The target is a DUF3788 family protein from a Saprospiraceae bacterium.

Target sequence: MSEEPVISVFQDKDQMPDAQGLKIQLEDTYAYWNNIHDFVLDHYPKAVELWSFFSKKYGWGYRLKDKRRAIIYLTPYSGYFVVTMLFGPRALASVYASDIDPWIKKTLEEGKQYPEGKVLRIPVKDATWLDSIKKLIAIKLAF

Starting binder: MELTEKQRLLKAAYALFAFEGFAEDENGEPTYKKYLGITDEELEKAKEIAKENEELKEEALEFFFNPDEDSEPFEEFLKKR

All structures and binding effects here come from computation, not from measurement.

The first trial, p.Glu54Arg + p.Pro67Ala, ranks far worse than the starting binder, and no reliable complex is predicted. Binder Glu54 only grazes target Ser55 and Lys56, while binder Pro67 lightly touches target Glu3, Glu4, Pro5, Lys112, Tyr114 and Arg121. Arginine may be repelled by Lys56, and losing proline may loosen the loop, but the two effects cannot be separated.

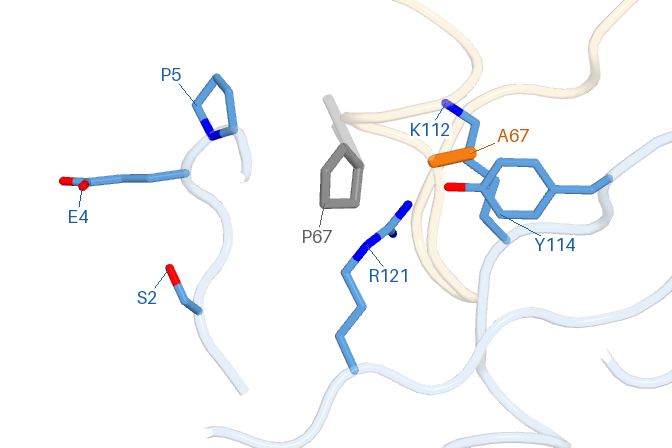
p.Pro67Ala laid onto the earlier pose near target Pro5, Lys112, Tyr114 and Arg121, with the old side chain gray, the new one orange and target residues blue. Only one of the repeated predictions is pictured each time, with dashes for its possible hydrogen bonds; a bond that most other predictions lack is treated as absent in the text.

With p.Tyr14Leu + p.Glu26Leu, predicted affinity is lower and the binding mode becomes uncertain. Tyr14, in the binder's first helix, rests against target Pro115 and Glu116 and hydrogen bonds to the latter, which a leucine side chain cannot do. Binder loop residue Glu26 merely brushes target Arg90. Tyr14 looks like the greater loss, though this pair cannot establish that.

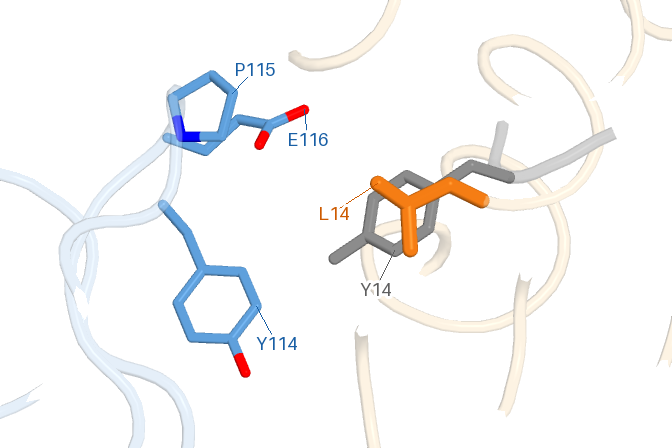
p.Tyr14Leu beside target Tyr114, Pro115 and Glu116.

The mutation p.Glu24Lys is predicted to be neutral. In this binder loop, glutamate hardly reaches target Arg68, whereas the lysine residue lies against it and hydrogen bonds to it through the main chain. Those bonds need no particular side chain, and placing like charges together may offset their benefit. The starting binder remains the parent sequence.

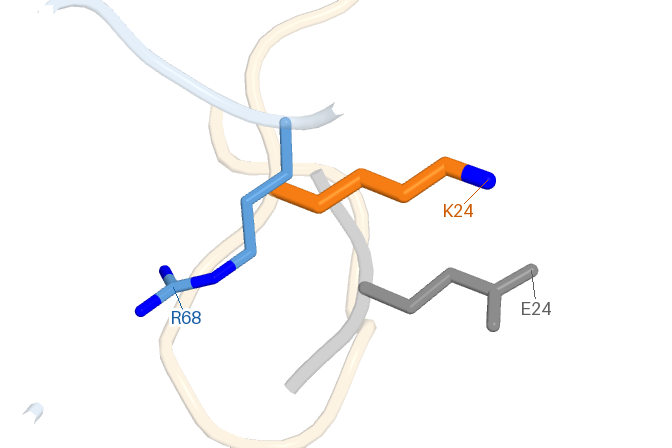
p.Glu24Lys next to target Arg68.

Computed binding goes down sharply for p.Leu36Met + p.Phe74Asn, which has no dependable pose. Leu36 in the binder's second helix and Phe74 in its fifth both press on target Pro115. Methionine is still hydrophobic, but asparagine is small and polar, so the pair plausibly breaks up the nonpolar cover over that proline.

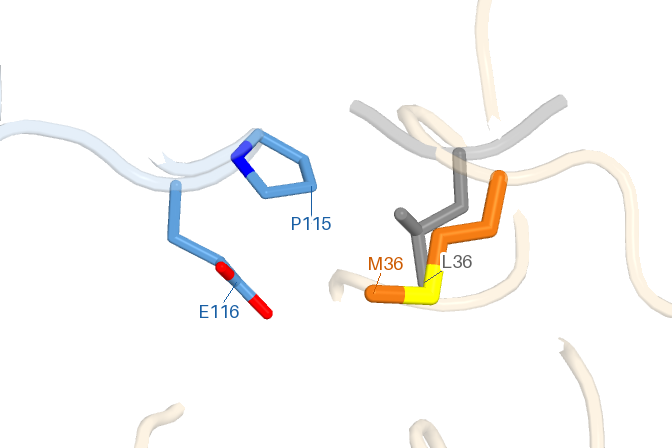
p.Leu36Met with target Pro115 and Glu116.

Next, p.Leu61Met ranks about level with the parent sequence. In the binder's fourth helix, methionine sits against target Phe54 and Tyr58 just as leucine does, although a main-chain hydrogen bond from binder Phe65 to target Val6 disappears. This aromatic patch seems to accept either hydrophobic side chain.

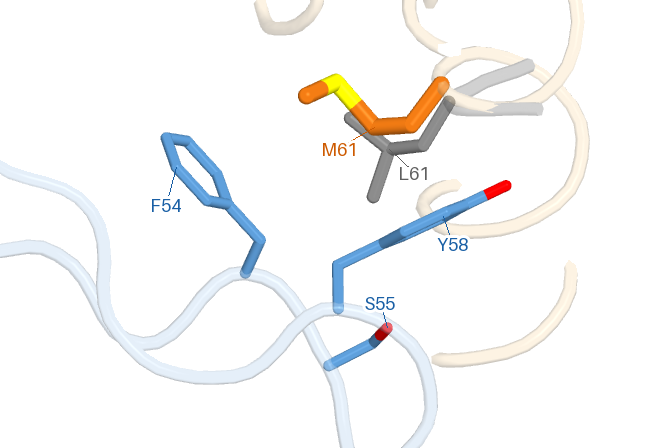
p.Leu61Met near target Phe54, Ser55 and Tyr58.

On its own, p.Tyr14Gln is predicted to be deleterious, and the binder can no longer be placed with confidence. Glutamine can donate hydrogen bonds but has no ring to lay against target Pro115. Tyrosine probably suits this spot because it offers both a flat face for the proline and a hydroxyl for target Glu116.

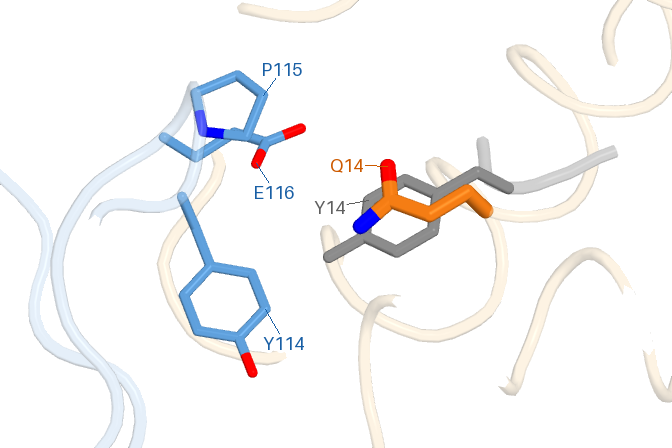
p.Tyr14Gln alongside target Tyr114, Pro115 and Glu116.

Predicted affinity is essentially unchanged by p.Glu20Asp. Glu20, in the binder's first helix, forms a salt bridge with target Arg63, contacts target Ala70 and Tyr73, and hydrogen bonds to the Ala70 backbone. The shorter aspartate keeps that hydrogen bond and leans on target Arg69 and Ala70, but loses the salt bridge, which therefore appears dispensable. The mutation is not kept.

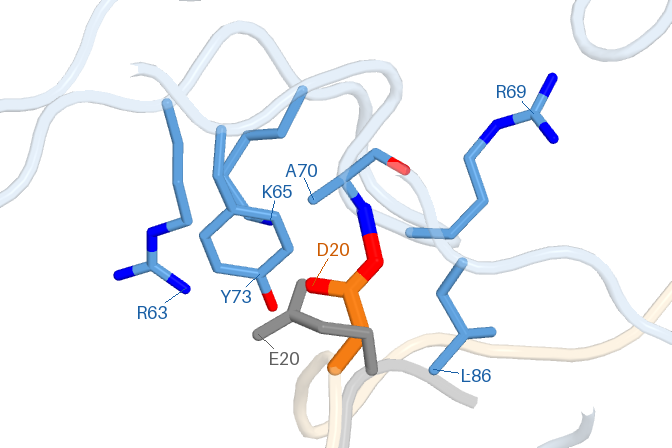
p.Glu20Asp among target Arg63, Arg69, Ala70 and Tyr73.

The p.Ser71Arg variant is inferior by the score and yields no trustworthy complex. Ser71 lies in a binder loop, tucked against target Lys112. A long, positive arginine could crowd or repel that lysine, though without a reliable pose this is only an inference.

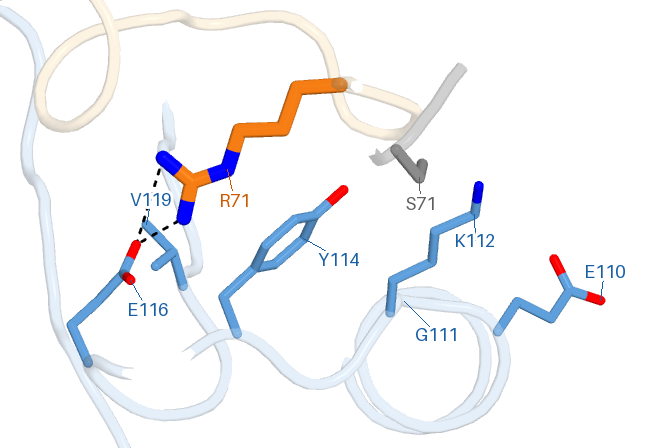
p.Ser71Arg near target Glu110, Lys112 and Tyr114.

For p.Glu69Gly, computed binding holds steady. Glu69, in the same binder loop, sits close to the like-charged target Glu3, and glycine makes no lasting contact with the target. Removing the apparent repulsion brings no gain, perhaps because it is weak to begin with, and Glu69 stays.

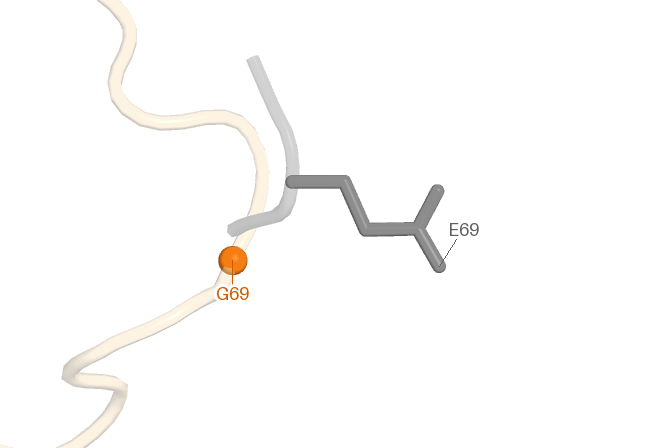
p.Glu69Gly with the old binder laid onto the new pose, and no target residue close enough to draw.

The single mutation p.Leu36Asn ranks worse than the parent sequence. Leucine packs against target Pro115, while asparagine has no consistent contact with the target. Binder Thr31 and Tyr35 now reach target Glu116 and Pro115, respectively, but evidently do not compensate. Together with the lost main-chain bond between binder Phe65 and target Val6, the missing nonpolar contact offers a likely explanation.

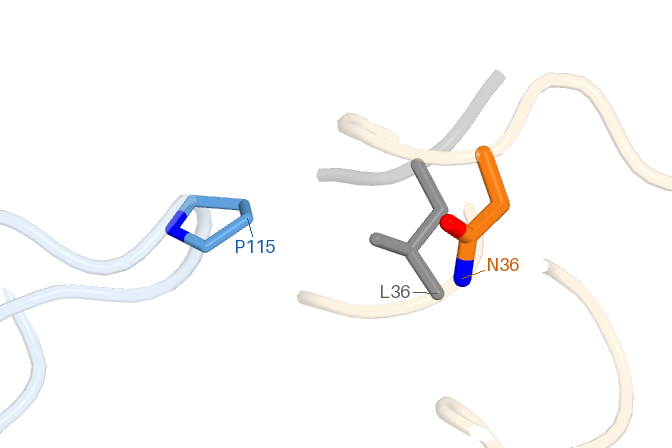
p.Leu36Asn beside target Pro115.

Predicted affinity is lower with p.Tyr14Ile + p.Phe63Trp. Tryptophan preserves what Phe63 does in the binder's fourth helix, packing against target Lys112 and Tyr114 and hydrogen bonding to Lys112 through its backbone. Isoleucine, however, gives up the tyrosine's hold on target Pro115 and Glu116. Other contacts shift too, so blame is uncertain, but the result fits the earlier replacements of Tyr14.

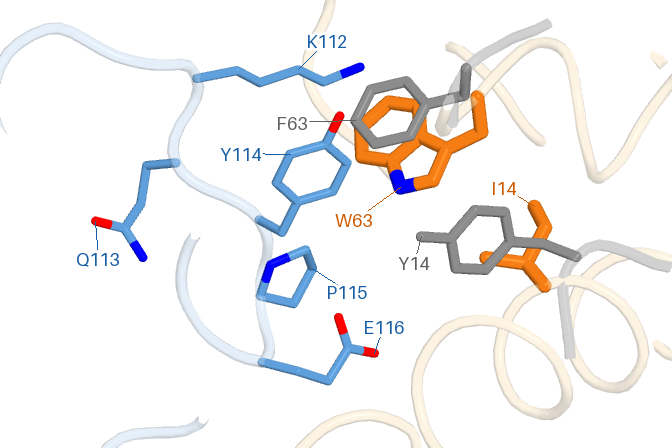
p.Phe63Trp and p.Tyr14Ile with target Lys112, Tyr114, Pro115 and Glu116.

The pair p.Glu20Arg + p.Phe64Glu is predicted to be deleterious, with no convincing binding mode. The first mutation puts a positive charge where the binder faces target Arg63. The second replaces a ring that contacts target Tyr73 and Tyr114 with an acid, at a residue whose backbone hydrogen bonds to target Tyr114 and Arg121. Either could be responsible.

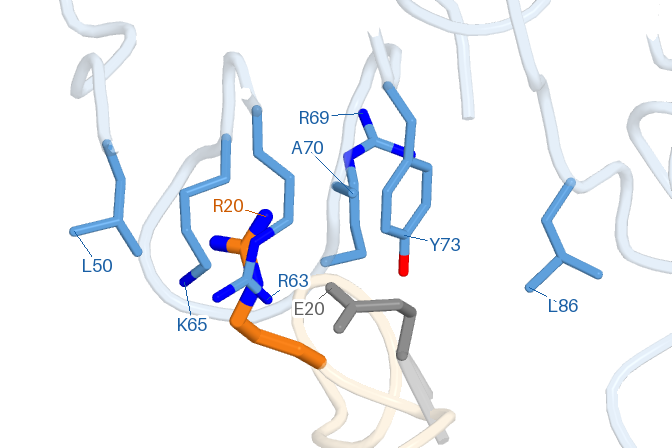
p.Glu20Arg laid onto the earlier pose, near target Arg63, Lys65, Arg69 and Tyr73.

With p.Ala23Gly, computed binding goes up greatly. Alanine in this binder loop packs against target Arg68, whereas glycine only skims Arg68 and Arg69. The gains are next door: binder Glu20 pairs backbone to backbone with target Ala70, and the main chain of binder Gly21 hydrogen bonds to target Tyr73 and Lys140. Some contacts vanish, including binder Phe19 with target Glu116 and binder Phe64 with target Tyr73. Glycine's small size and flexibility probably let the neighboring backbone settle against the target. This variant becomes the parent sequence.

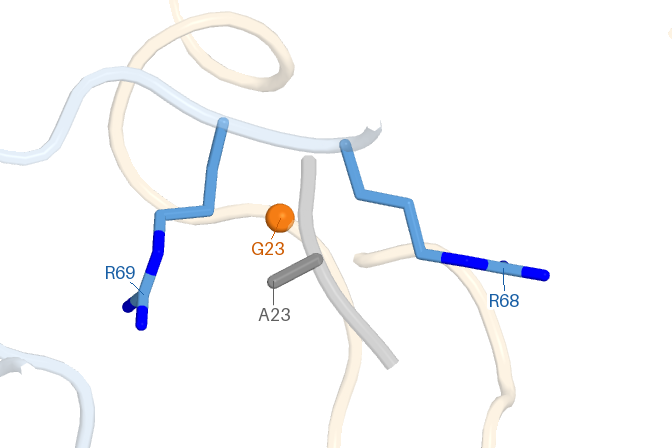
p.Ala23Gly near target Arg68 and Arg69, with the old binder laid onto the new pose.

Adding p.Phe19Tyr + p.Glu20Trp gives a design that is superior by the score. At binder position 19, a faint touch on target Arg68 gives way to no stable contact. Trp20 trades the salt bridge for packing against target Arg63 and Phe54, and keeps the backbone bond to target Ala70. Binder Phe17 also reaches Phe54, and binder Gly21 and Glu24 gain main-chain bonds to target Ala70 and Arg68, respectively, though the Lys140 bond goes. A broad indole suits both an arginine and an aromatic neighbor, but neither mutation is tested alone. Both join Gly23 in the parent sequence.

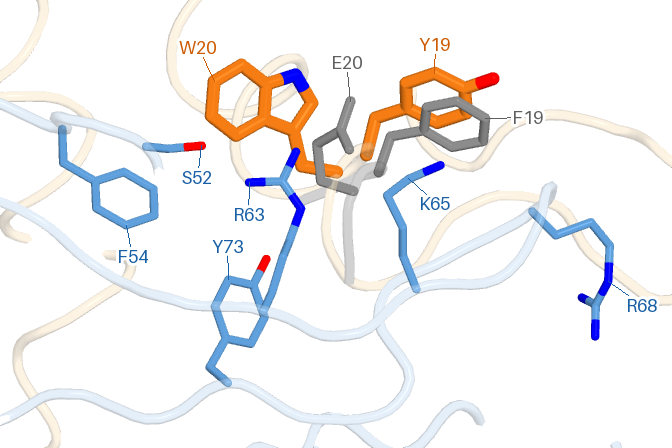
p.Glu20Trp and p.Phe19Tyr with target Phe54, Arg63, Arg68 and Tyr73.

The trial of p.Ala18Gly + p.Gly21Pro ranks much worse. Binder Ala18 has only a marginal contact with target Glu116 to lose. Gly21, however, hydrogen bonds through its backbone to target Ala70 and Tyr73, while proline, which lacks an amide hydrogen, scarcely touches Ala70. The bond from binder Trp20 to Ala70 goes too. Disrupted backbone pairing is the likely cause, although both mutations could also destabilize the first helix.

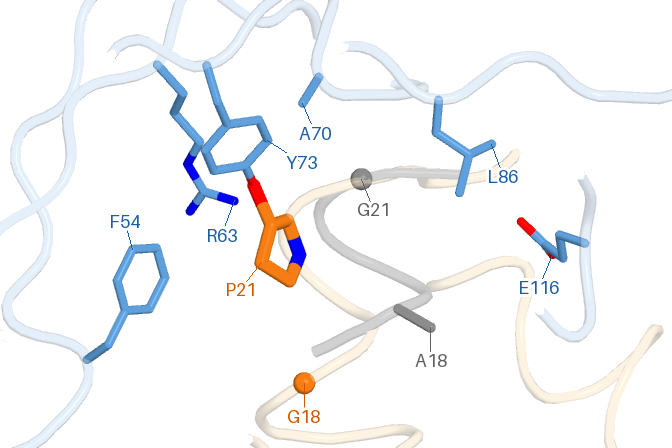
p.Gly21Pro and p.Ala18Gly near target Ala70, Tyr73, Leu86 and Glu116.

Taken together, p.Phe63Tyr + p.Glu69Gln are predicted to be neutral. Binder Tyr63 retains the phenylalanine's contacts with target Lys112 and Tyr114. Binder Gln69 drops the charge near target Glu3 and settles against target Glu110 and Gly111. Both positions appear fairly tolerant, and the parent sequence is unchanged.

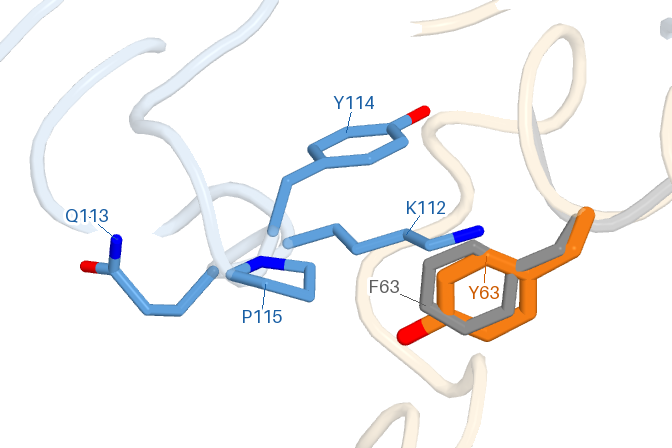
p.Phe63Tyr beside target Lys112, Gln113, Tyr114 and Pro115.

Predicted affinity is far lower for p.Phe22Val. At the end of the binder's first helix, Phe22 covers target Leu86, Glu116 and Gly117, while the smaller valine reaches only the first two. Binder Gly21 also loses its bonds to target Ala70 and Tyr73, as does binder Glu24 its backbone pairing with target Arg68. A few new contacts do not make up for this, suggesting that the ring helps hold the whole segment in position.

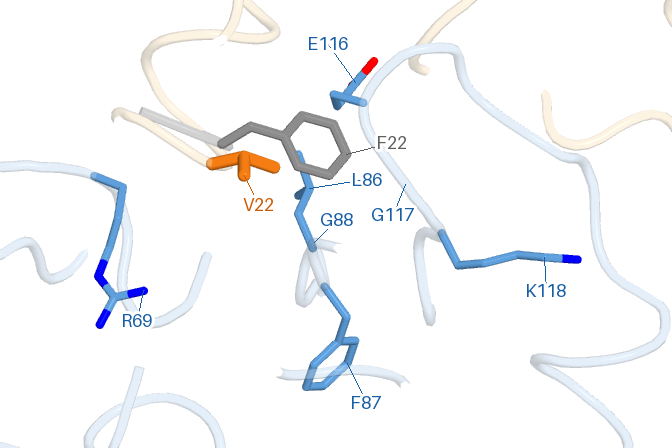
p.Phe22Val among target Leu86, Phe87, Glu116 and Gly117.

The best design overall carries p.Phe19Tyr + p.Glu20Trp + p.Ala23Gly. It ranks far better than the starting binder, and its interface is modelled with confidence.

Final binder: MELTEKQRLLKAAYALFAYWGFGEDENGEPTYKKYLGITDEELEKAKEIAKENEELKEEALEFFFNPDEDSEPFEEFLKKR

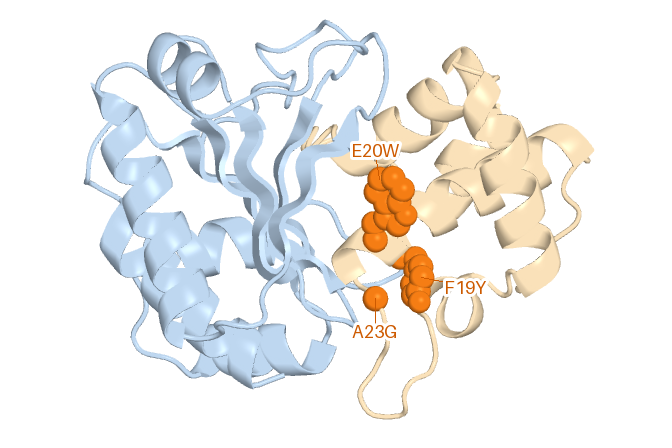
The final complex, with the target pale blue, the binder pale orange and the side chains that differ from the start as orange spheres.

For this target, the predictions favor a binder whose backbone at positions 20 to 24 can hydrogen bond to target Arg68, Ala70 and Tyr73. That goes with glycine at binder positions 21 and 23 and a large ring, Phe22, over target Leu86, Glu116 and Gly117. Binder position 20 does not need a salt bridge, and tryptophan against target Phe54 and Arg63 is favored, at least alongside Tyr19.

Around target Pro115 and Glu116, the predictions favor tyrosine at binder position 14 and nonpolar packing from Leu36, probably helped by Phe74. Target Phe54 and Tyr58 accept leucine or methionine at binder position 61, and target Lys112 and Tyr114 accommodate an aromatic ring at position 63. Binder Phe64 and Phe65 contribute packing too, though neither is tested alone, while the charges at binder positions 24 and 69 matter little.

The changes to avoid on the binder are replacing Tyr14, shrinking Phe22, making position 36 polar and putting arginine at position 71. Proline at 21, arginine at 20 or 54, alanine at 67, and polar residues at 64 or 74 are also suspect, but each is predicted to weaken binding only as part of a pair.